# A nanobody against a Thermococcus DUF835 domain

The target is a DUF835 domain-containing protein from Thermococcus.

Target sequence: MPALKEIAELDSGVVLITGDAKRLVRMYLTEWSRRGKTILIEYIPFQIDGEVYIGSPYEGTSFDAYRIVNPLSRSKAEREKLHRWLARNRDKLILLYEGKYVKDSITRYAIRELIDYLIAYKRETVGFERIDVMRFEDGKIVESRTYVRRR

Starting nanobody, numbered sequentially along the chain: QVQLVESGGGLVQAGDSLRVSCAGSGFISSMKNMGWFRQAPGKEREFVASISDGGSTNYADSVRGRFTISRDNAESMMYLQMNSLKPEDTAVYYCAAIPNPIPDPSDDFFYNYWGQGTQVTVSS

The predicted pose of the binder on its target:
Amino acid sequence: MPALKEIAELDSGVVLITGDAKRLVRMYLTEWSRRGKTILIEYIPFQIDGEVYIGSPYEGTSFDAYRIVNPLSRSKAEREKLHRWLARNRDKLILLYEGKYVKDSITRYAIRELIDYLIAYKRETVGFERIDVMRFEDGKIVESRTYVRRR
Amino acid sequence: QVQLVESGGGLVQAGDSLRVSCAGSGFISSMKNMGWFRQAPGKEREFVASISDGGSTNYADSVRGRFTISRDNAESMMYLQMNSLKPEDTAVYYCAAIPNPIPDPSDDFFYNYWGQGTQVTVSS
Repeated sequence: MPALKEIAELDSGVVLITGDAKRLVRMYLTEWSRRGKTILIEYIPFQIDGEVYIGSPYEGTSFDAYRIVNPLSRSKAEREKLHRWLARNRDKLILLYEGKYVKDSITRYAIRELIDYLIAYKRETVGFERIDVMRFEDGKIVESRTYVRRR
Repeated sequence: QVQLVESGGGLVQAGDSLRVSCAGSGFISSMKNMGWFRQAPGKEREFVASISDGGSTNYADSVRGRFTISRDNAESMMYLQMNSLKPEDTAVYYCAAIPNPIPDPSDDFFYNYWGQGTQVTVSS
């Protein structure tokens, strides 16, 4: 899946992953750690090889990469704080993970301007999975790839 | 660059039919999905209907069986035929388009191009 490989090789950018995609999140963080990135994990422990820190992205030390959870389902005040931080940190490698679908259009639409990629993962009904990879420029989708494969 | 312009809105009575149209200033044949969304005052924008370049359609449950979406690529037009209108259908109706494949055509998040809207008002 060439589009997924392109993202694994990034040095900077904001990648939003949605759906029941914890395995994909683990694969990216593992690959980034293997490439020597220092990684901050927001709050939820995540076992990967390498130099991994758990804490708040808003405090102190800068890292090469970040995993941030629930960017869409947190409170309005916390979403606004995250959005300001993302706007100031577009030079970092940032993985935003939202495990549950959020249908609120105001919430979802606001983040479009802040992401470079969206990976949307969906389980299909007969043991298949669908992975949509979208690249963004200035809040618009400029490339899109769909992969359907057996799980 | 594609511009979308809606037309055909107006004031009608409950039970009436109305057709709204969406004109594209470029080749809508290159759009993988097009759709209609609507927004009533004080409410979130909601999905109405979508149509792919291959003609596959989806409808919100609230309009299924009453509304029909269609597209005419040769004329660069998309239509929404609205039958058996109810006061609850009162909204500004927006057309939207996207030239790329998207995971959910009912989700306004994935559409790049939008019209300015046309008002549909259904009186009881």

All structures and binding effects described here are predicted by computation, not measured in a laboratory.

## CDR3 at the target's Arg108

The binder's Asp107, in its CDR3 loop, forms a salt bridge with Arg108 on a target helix. What happens if it becomes Gln? The design comes out about level in the prediction, so the starting sequence remains the incumbent, the best so far. Gln107 hydrogen-bonds to the target's Arg108 and Tyr101 and rests against that tyrosine, which may offset the lost charge pairing.

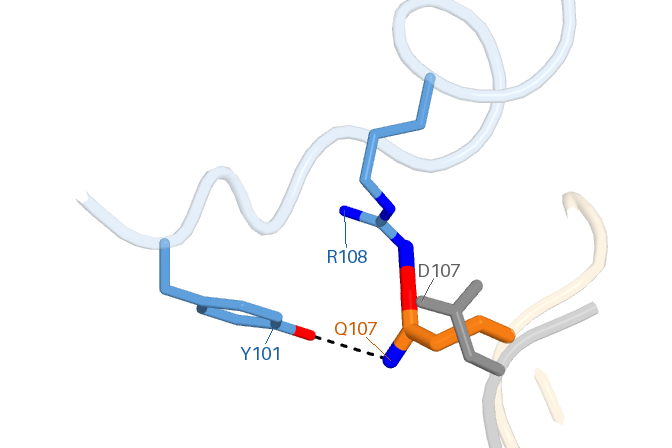
Asp107 to Gln near the target's Tyr101 and Arg108, with the old side chain gray, the new one orange and target residues blue. These views use one predicted model apiece and draw its polar contacts as dashes; some don't hold up in repeat predictions, and the text doesn't count them.

The binder's Phe109 lies against the target's Arg108, Arg112, Leu118 and Phe136, and its backbone hydrogen-bonds to Arg112. How does Phe109 to Ile fare? It comes out behind in the prediction. Ile keeps its contacts with both arginines but loses Leu118 and Phe136, probably because the shorter side chain cannot reach those hydrophobic strand residues.

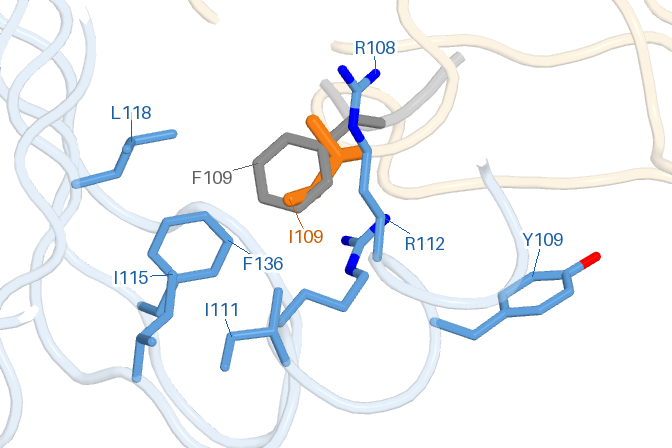
Phe109 to Ile among the target's Arg108, Arg112, Leu118 and Phe136.

## The middle of CDR3

The binder's Ile102 only grazes the target's Arg130 and Ile141. What comes of Ile102 to Lys, with the salt-bridging Asp107 changed to Gly? The prediction puts this design far behind, with no reliable bound arrangement. Lys may be repelled by Arg130, and Gly may loosen the loop, but the two effects cannot be separated.

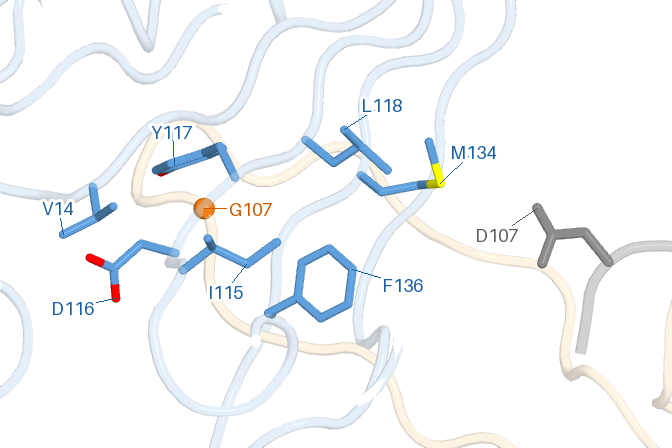
Asp107 to Gly, laid onto the earlier design's pose, with the target's Ile115, Leu118 and Phe136.

What about the opposite charge, Ile102 to Asp, together with Ser106 to Val at a binder position that has no lasting target contact? This pair also comes out far behind, and the model cannot place it with confidence. Such sparse original contacts explain little, though these residues may help shape the loop.

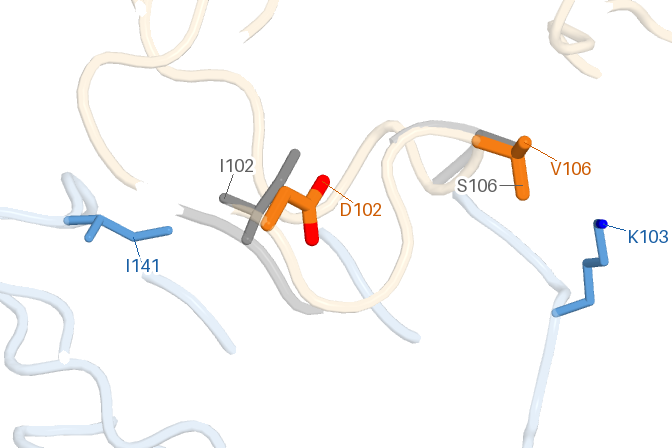
Ile102 to Asp and Ser106 to Val, laid onto the earlier design's pose, near the target's Lys103 and Ile141.

Suppose the binder's lightly touching Ile102 becomes Phe, while Asp107, the partner of target Arg108, becomes Asn. How does that compare? Again the design lands far behind in the prediction, without a dependable pose. Positive, negative and aromatic replacements have all accompanied large losses, which suggests Ile102 matters, although it is never changed alone.

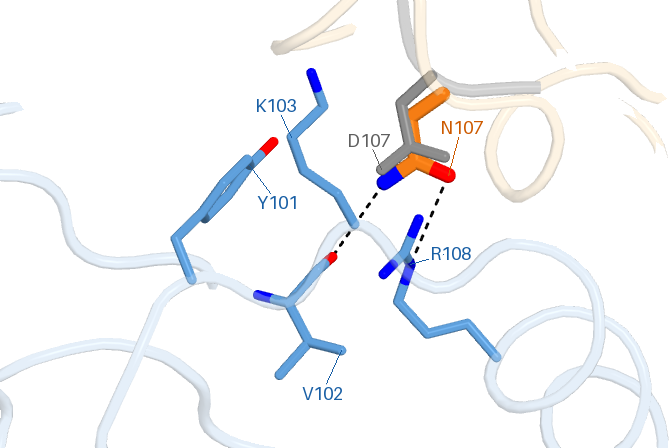
Asp107 to Asn beside the target's Tyr101, Lys103 and Arg108.

## Along the target's helix

The binder's Tyr111 hydrogen-bonds through its backbone to the target's Arg112. What does Tyr111 to Leu do? On its own, it sends the design far behind in the prediction and leaves its placement uncertain. Leu has the same backbone, so that bond does not explain the result. Perhaps the aromatic ring supports the loop's conformation.

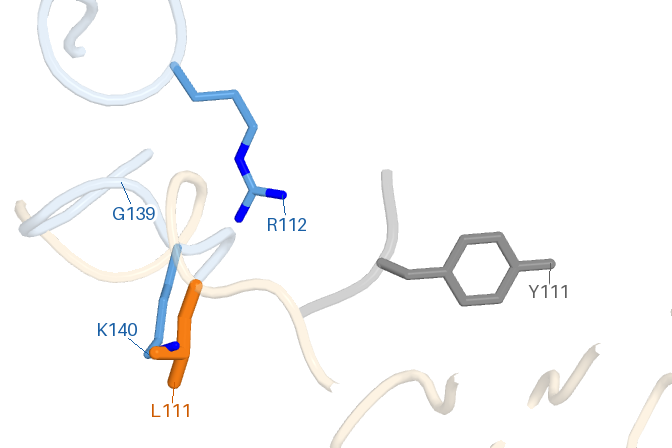
Tyr111 to Leu, laid onto the earlier design's pose, near the target's Arg112 and Lys140.

The binder's Asp108 also forms a salt bridge with target Arg108, while its neighbor Phe109 reaches Leu118 and Phe136. What follows from Asp108 to Gln with Phe109 to Asp? The design comes out far behind, and no convincing complex is predicted. A carboxylate in the ring's hydrophobic site is a likely cause, since shedding its water would be costly, but Gln108 may contribute.

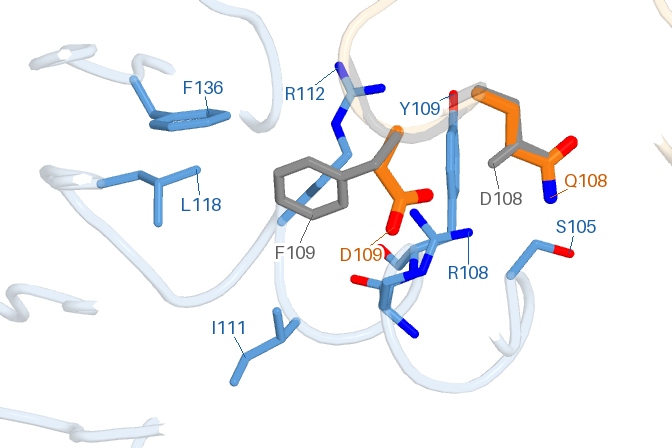
Asp108 to Gln and Phe109 to Asp, laid onto the earlier design's pose, near the target's Arg108, Leu118 and Phe136.

The backbone of binder Pro101 hydrogen-bonds to the target's Ser144. What if it becomes Ile, and the salt-bridging Asp108 lengthens to Glu? The prediction is essentially a tie, and the starting design stays. Ile101 keeps the backbone bond, while Glu108 leaves Arg108 to touch and hydrogen-bond with the target's Thr107. The binder's Ser106 and Asp107 also pick up target Lys103. Neither the proline ring nor this salt bridge seems essential.

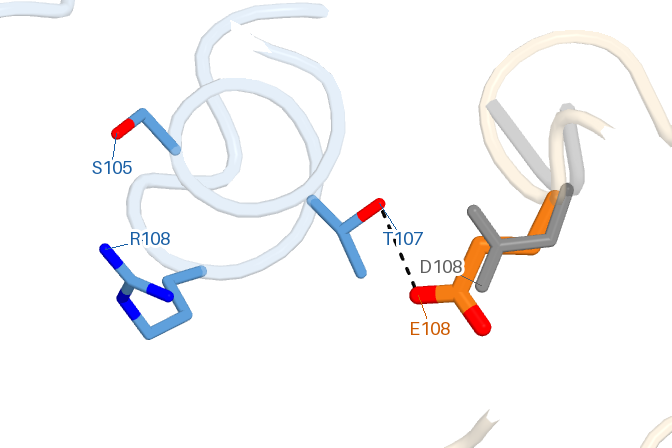
Asp108 to Glu beside the target's Ser105, Thr107 and Arg108.

## The strand around Ile141 and the loop at Asp104

The binder's Asn100 touches Ile141 and Ser144 on a target strand. How does Asn100 to Tyr fare when Asp108, paired with target Arg108, changes to Met? This design comes out ahead in the prediction and becomes the incumbent. Tyr100 lies along the target from Ile141 to Ser144 and hydrogen-bonds to the backbone of Val142. Met108 settles against the target's Ser105 and Tyr109. Broader packing plausibly outweighs the lost salt bridge, though either mutation could be responsible.

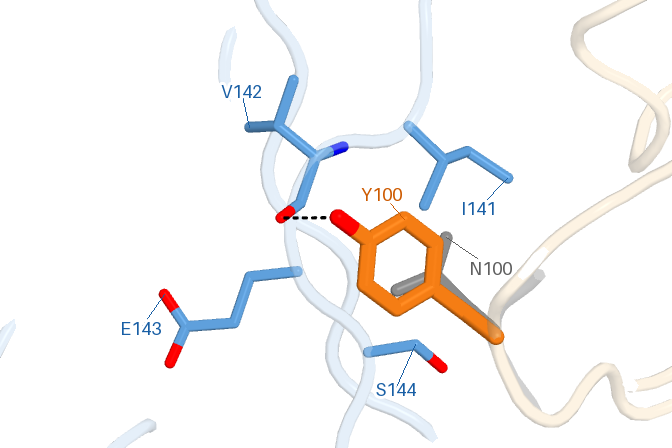
Asn100 to Tyr along the target's Ile141, Val142, Glu143 and Ser144.

Beside the stretch Tyr100 now covers, the binder's Asn112 contacts the target's Lys140 and Ile141, hydrogen-bonding to both and to Arg112. What happens with Tyr100 to Ser and Asn112 to Tyr? The pair falls far behind the incumbent, with no trustworthy predicted pose. Ser is probably too short to cover the strand, and Tyr may be too bulky for Asn's hydrogen-bonding arrangement.

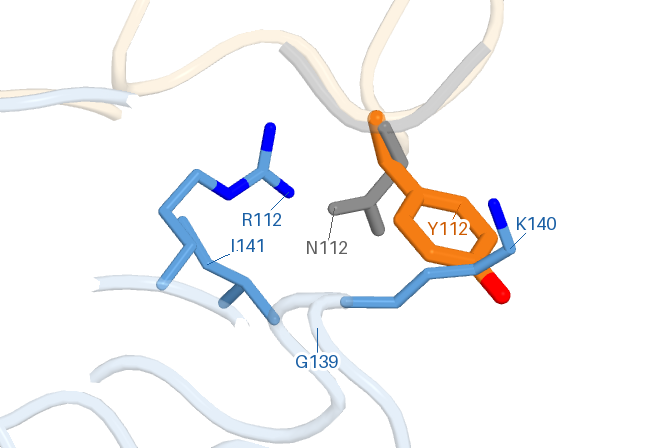
Asn112 to Tyr, laid onto the earlier design's pose, near the target's Arg112, Lys140 and Ile141.

In the incumbent, binder Asp107 still pairs with target Arg108. What does Asp107 to Gln do in this setting? Now it comes out ahead in the prediction and is kept. Gln107 rests against Asp104 in a target loop. The binder's Met108 gains a backbone hydrogen bond to Asp104 and contacts with it and Ile106, while Phe109 loses touch with Arg108. Removing a negative charge may ease the approach to Asp104. A mutation that was neutral earlier can help once other residues have changed.

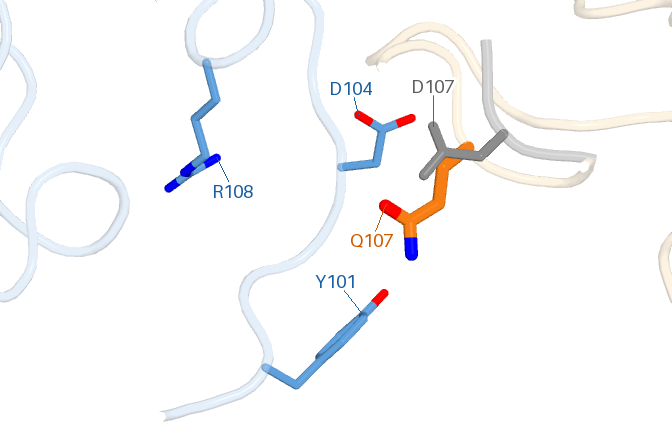
Asp107 to Gln near the target's Tyr101, Asp104 and Arg108.

The binder's Tyr100 and Asn112 each hydrogen-bond to the target strand's backbone, at Val142 and Ile141 respectively. What if both become Met? The prediction leaves this design far behind, with no settled position on the target. Met offers hydrophobic bulk but has no hydroxyl or amide, so the loss of those side-chain bonds is a plausible cause.

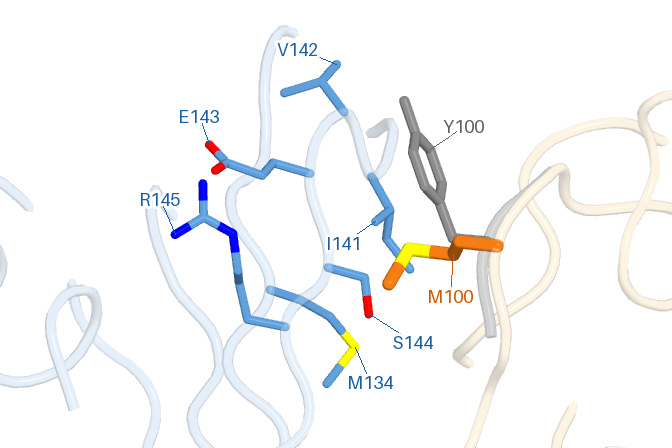
Tyr100 to Met, laid onto the earlier design's pose, along the target's Ile141 to Ser144.

## Between helix and sheet

The binder's Ser106 just brushes target Asp104, and Phe109 sits against Arg112, Leu118 and Phe136. How do Ser106 to Gly and Phe109 to Trp compare with the incumbent? They come out behind in the prediction. Gly106 still only brushes Asp104. Trp109 adds the target's Leu16, Tyr109 and Ile111 but loses Phe136. The larger ring may fit less well despite touching more, or Gly may add costly flexibility.

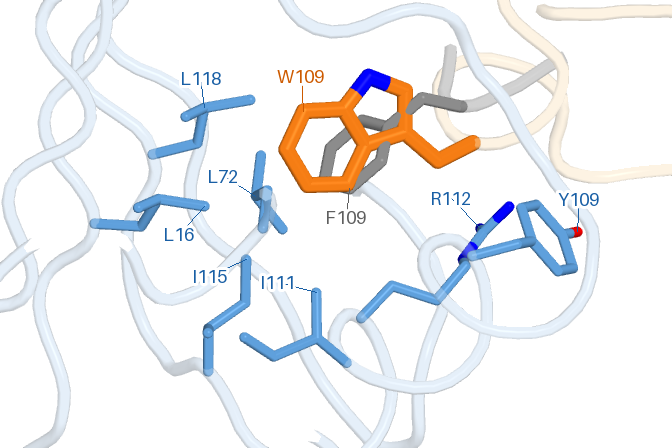
Phe109 to Trp among the target's Leu16, Tyr109, Ile111, Arg112 and Leu118.

Binder Pro101 and Tyr111 both bond through their backbones, the first to target Ser144 and the second to Tyr109 and Arg112. What do Pro101 to Val and Tyr111 to Phe bring? The prediction places the pair ahead, and both mutations enter the incumbent. Those bonds are unchanged, so the contacts do not explain the gain. Val may suit an extended backbone, while Phe keeps the aromatic ring that Leu lacked.

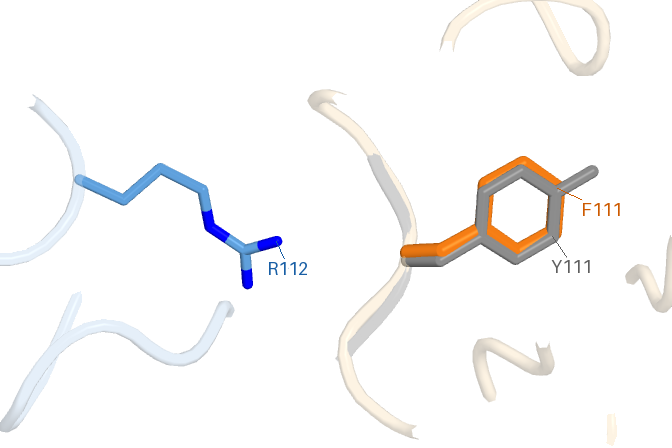
Tyr111 to Phe beside the target's Arg112.

Binder Tyr100 still covers the strand, and Phe109 now touches the target's Ile111, Arg112, Leu118 and Phe136. What results from Tyr100 back to Asn with Phe109 to Trp? This design comes out behind in the prediction. Asn100 gives up Val142 and Glu143, and Trp109 again reaches Leu16 and Tyr109 while losing Phe136. The binder's Phe111 also loses its backbone bond to target Tyr109. Both mutations may contribute.

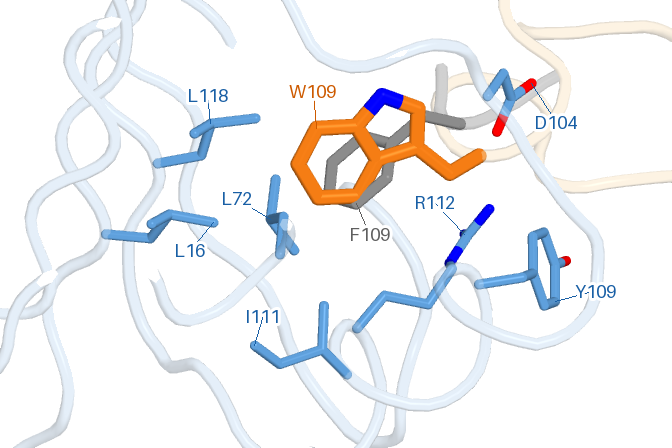
Phe109 to Trp near the target's Leu16, Tyr109, Ile111 and Leu118.

The binder's Ile98 leans on target Ile141. What if it becomes Pro, while Phe109, between the target's Ile111 and Phe136, becomes Met? The prediction has this design far behind. Pro98 makes no lasting contact, and Met109 keeps only Leu118 and its backbone bond to Arg112. The binder's Pro99 now meets Ile141, and framework Glu44 gains contacts at target Ser105 and Ile106. However, the backbone bonds from binder Val101 to Ser144 and from Ile102 to Arg130 disappear, suggesting that the loop has shifted.

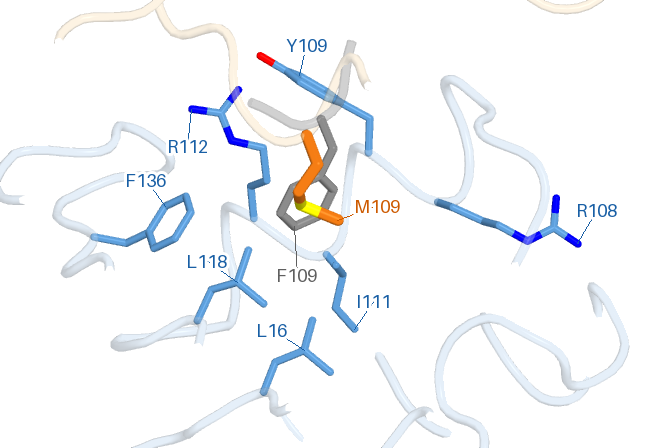
Phe109 to Met among the target's Ile111, Arg112, Leu118 and Phe136.

Binder Phe109 occupies its hydrophobic site, and Asn112 hydrogen-bonds to target Arg112 and the backbone of Ile141. What about Phe109 to Val with Asn112 to Asp? The pair comes out far behind in the prediction, with no credible docked arrangement. Val probably underfills the site, and Asp cannot donate a hydrogen bond as Asn does.

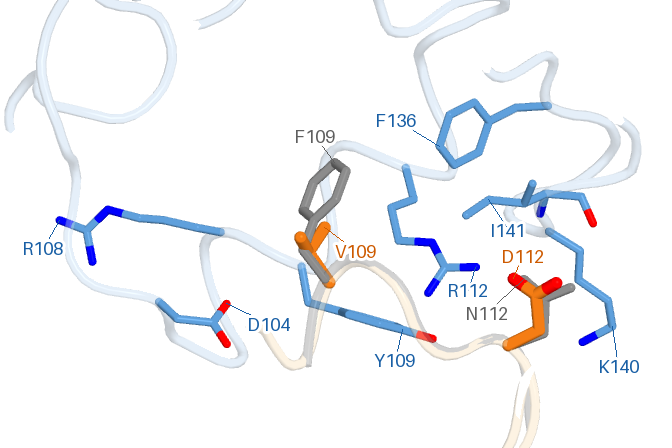
Phe109 to Val and Asn112 to Asp, laid onto the earlier design's pose, near the target's Arg112, Phe136 and Ile141.

## The whole interface

The best design carries Asn100 to Tyr, Pro101 to Val, Asp107 to Gln, Asp108 to Met and Tyr111 to Phe. It comes out far ahead of the start in the prediction, with a confidently modelled interface.

Final sequence: QVQLVESGGGLVQAGDSLRVSCAGSGFISSMKNMGWFRQAPGKEREFVASISDGGSTNYADSVRGRFTISRDNAESMMYLQMNSLKPEDTAVYYCAAIPYVIPDPSQMFFFNYWGQGTQVTVSS

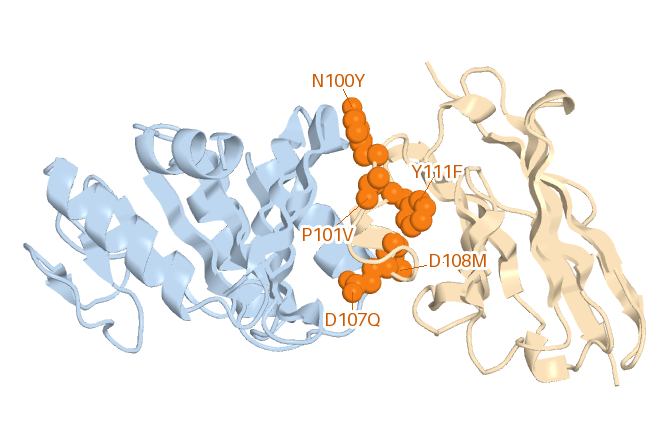
The whole final complex, with the target pale blue, the binder pale orange and side chains that differ from the start as orange spheres.

The predictions favor a CDR3 that spans the target's helix and sheet. Binder Phe109 fits against the target's Ile111, Leu118 and Phe136. Next to it, binder Phe110 covers Leu118 and Met134, and Pro103 meets Ala120, Asp132 and Met134, though neither is varied here.

Along the target strand from Lys140 to Ser144, the favored binder has hydrophobic Ile98, Tyr100 for both packing and hydrogen bonding, and an amide at Asn112. Position 101 bonds through its backbone and accepts Pro, Ile or Val. Near the target's Asp104, neutral Gln107 and Met108 are preferred to the original aspartates, despite the lost salt bridges.

The predictions argue against smaller, larger or charged replacements for binder Phe109, and against losing the aromatic ring at 111. They also discourage replacing Ile98, Tyr100, Ile102 or Asn112, though that evidence comes entirely from paired mutations.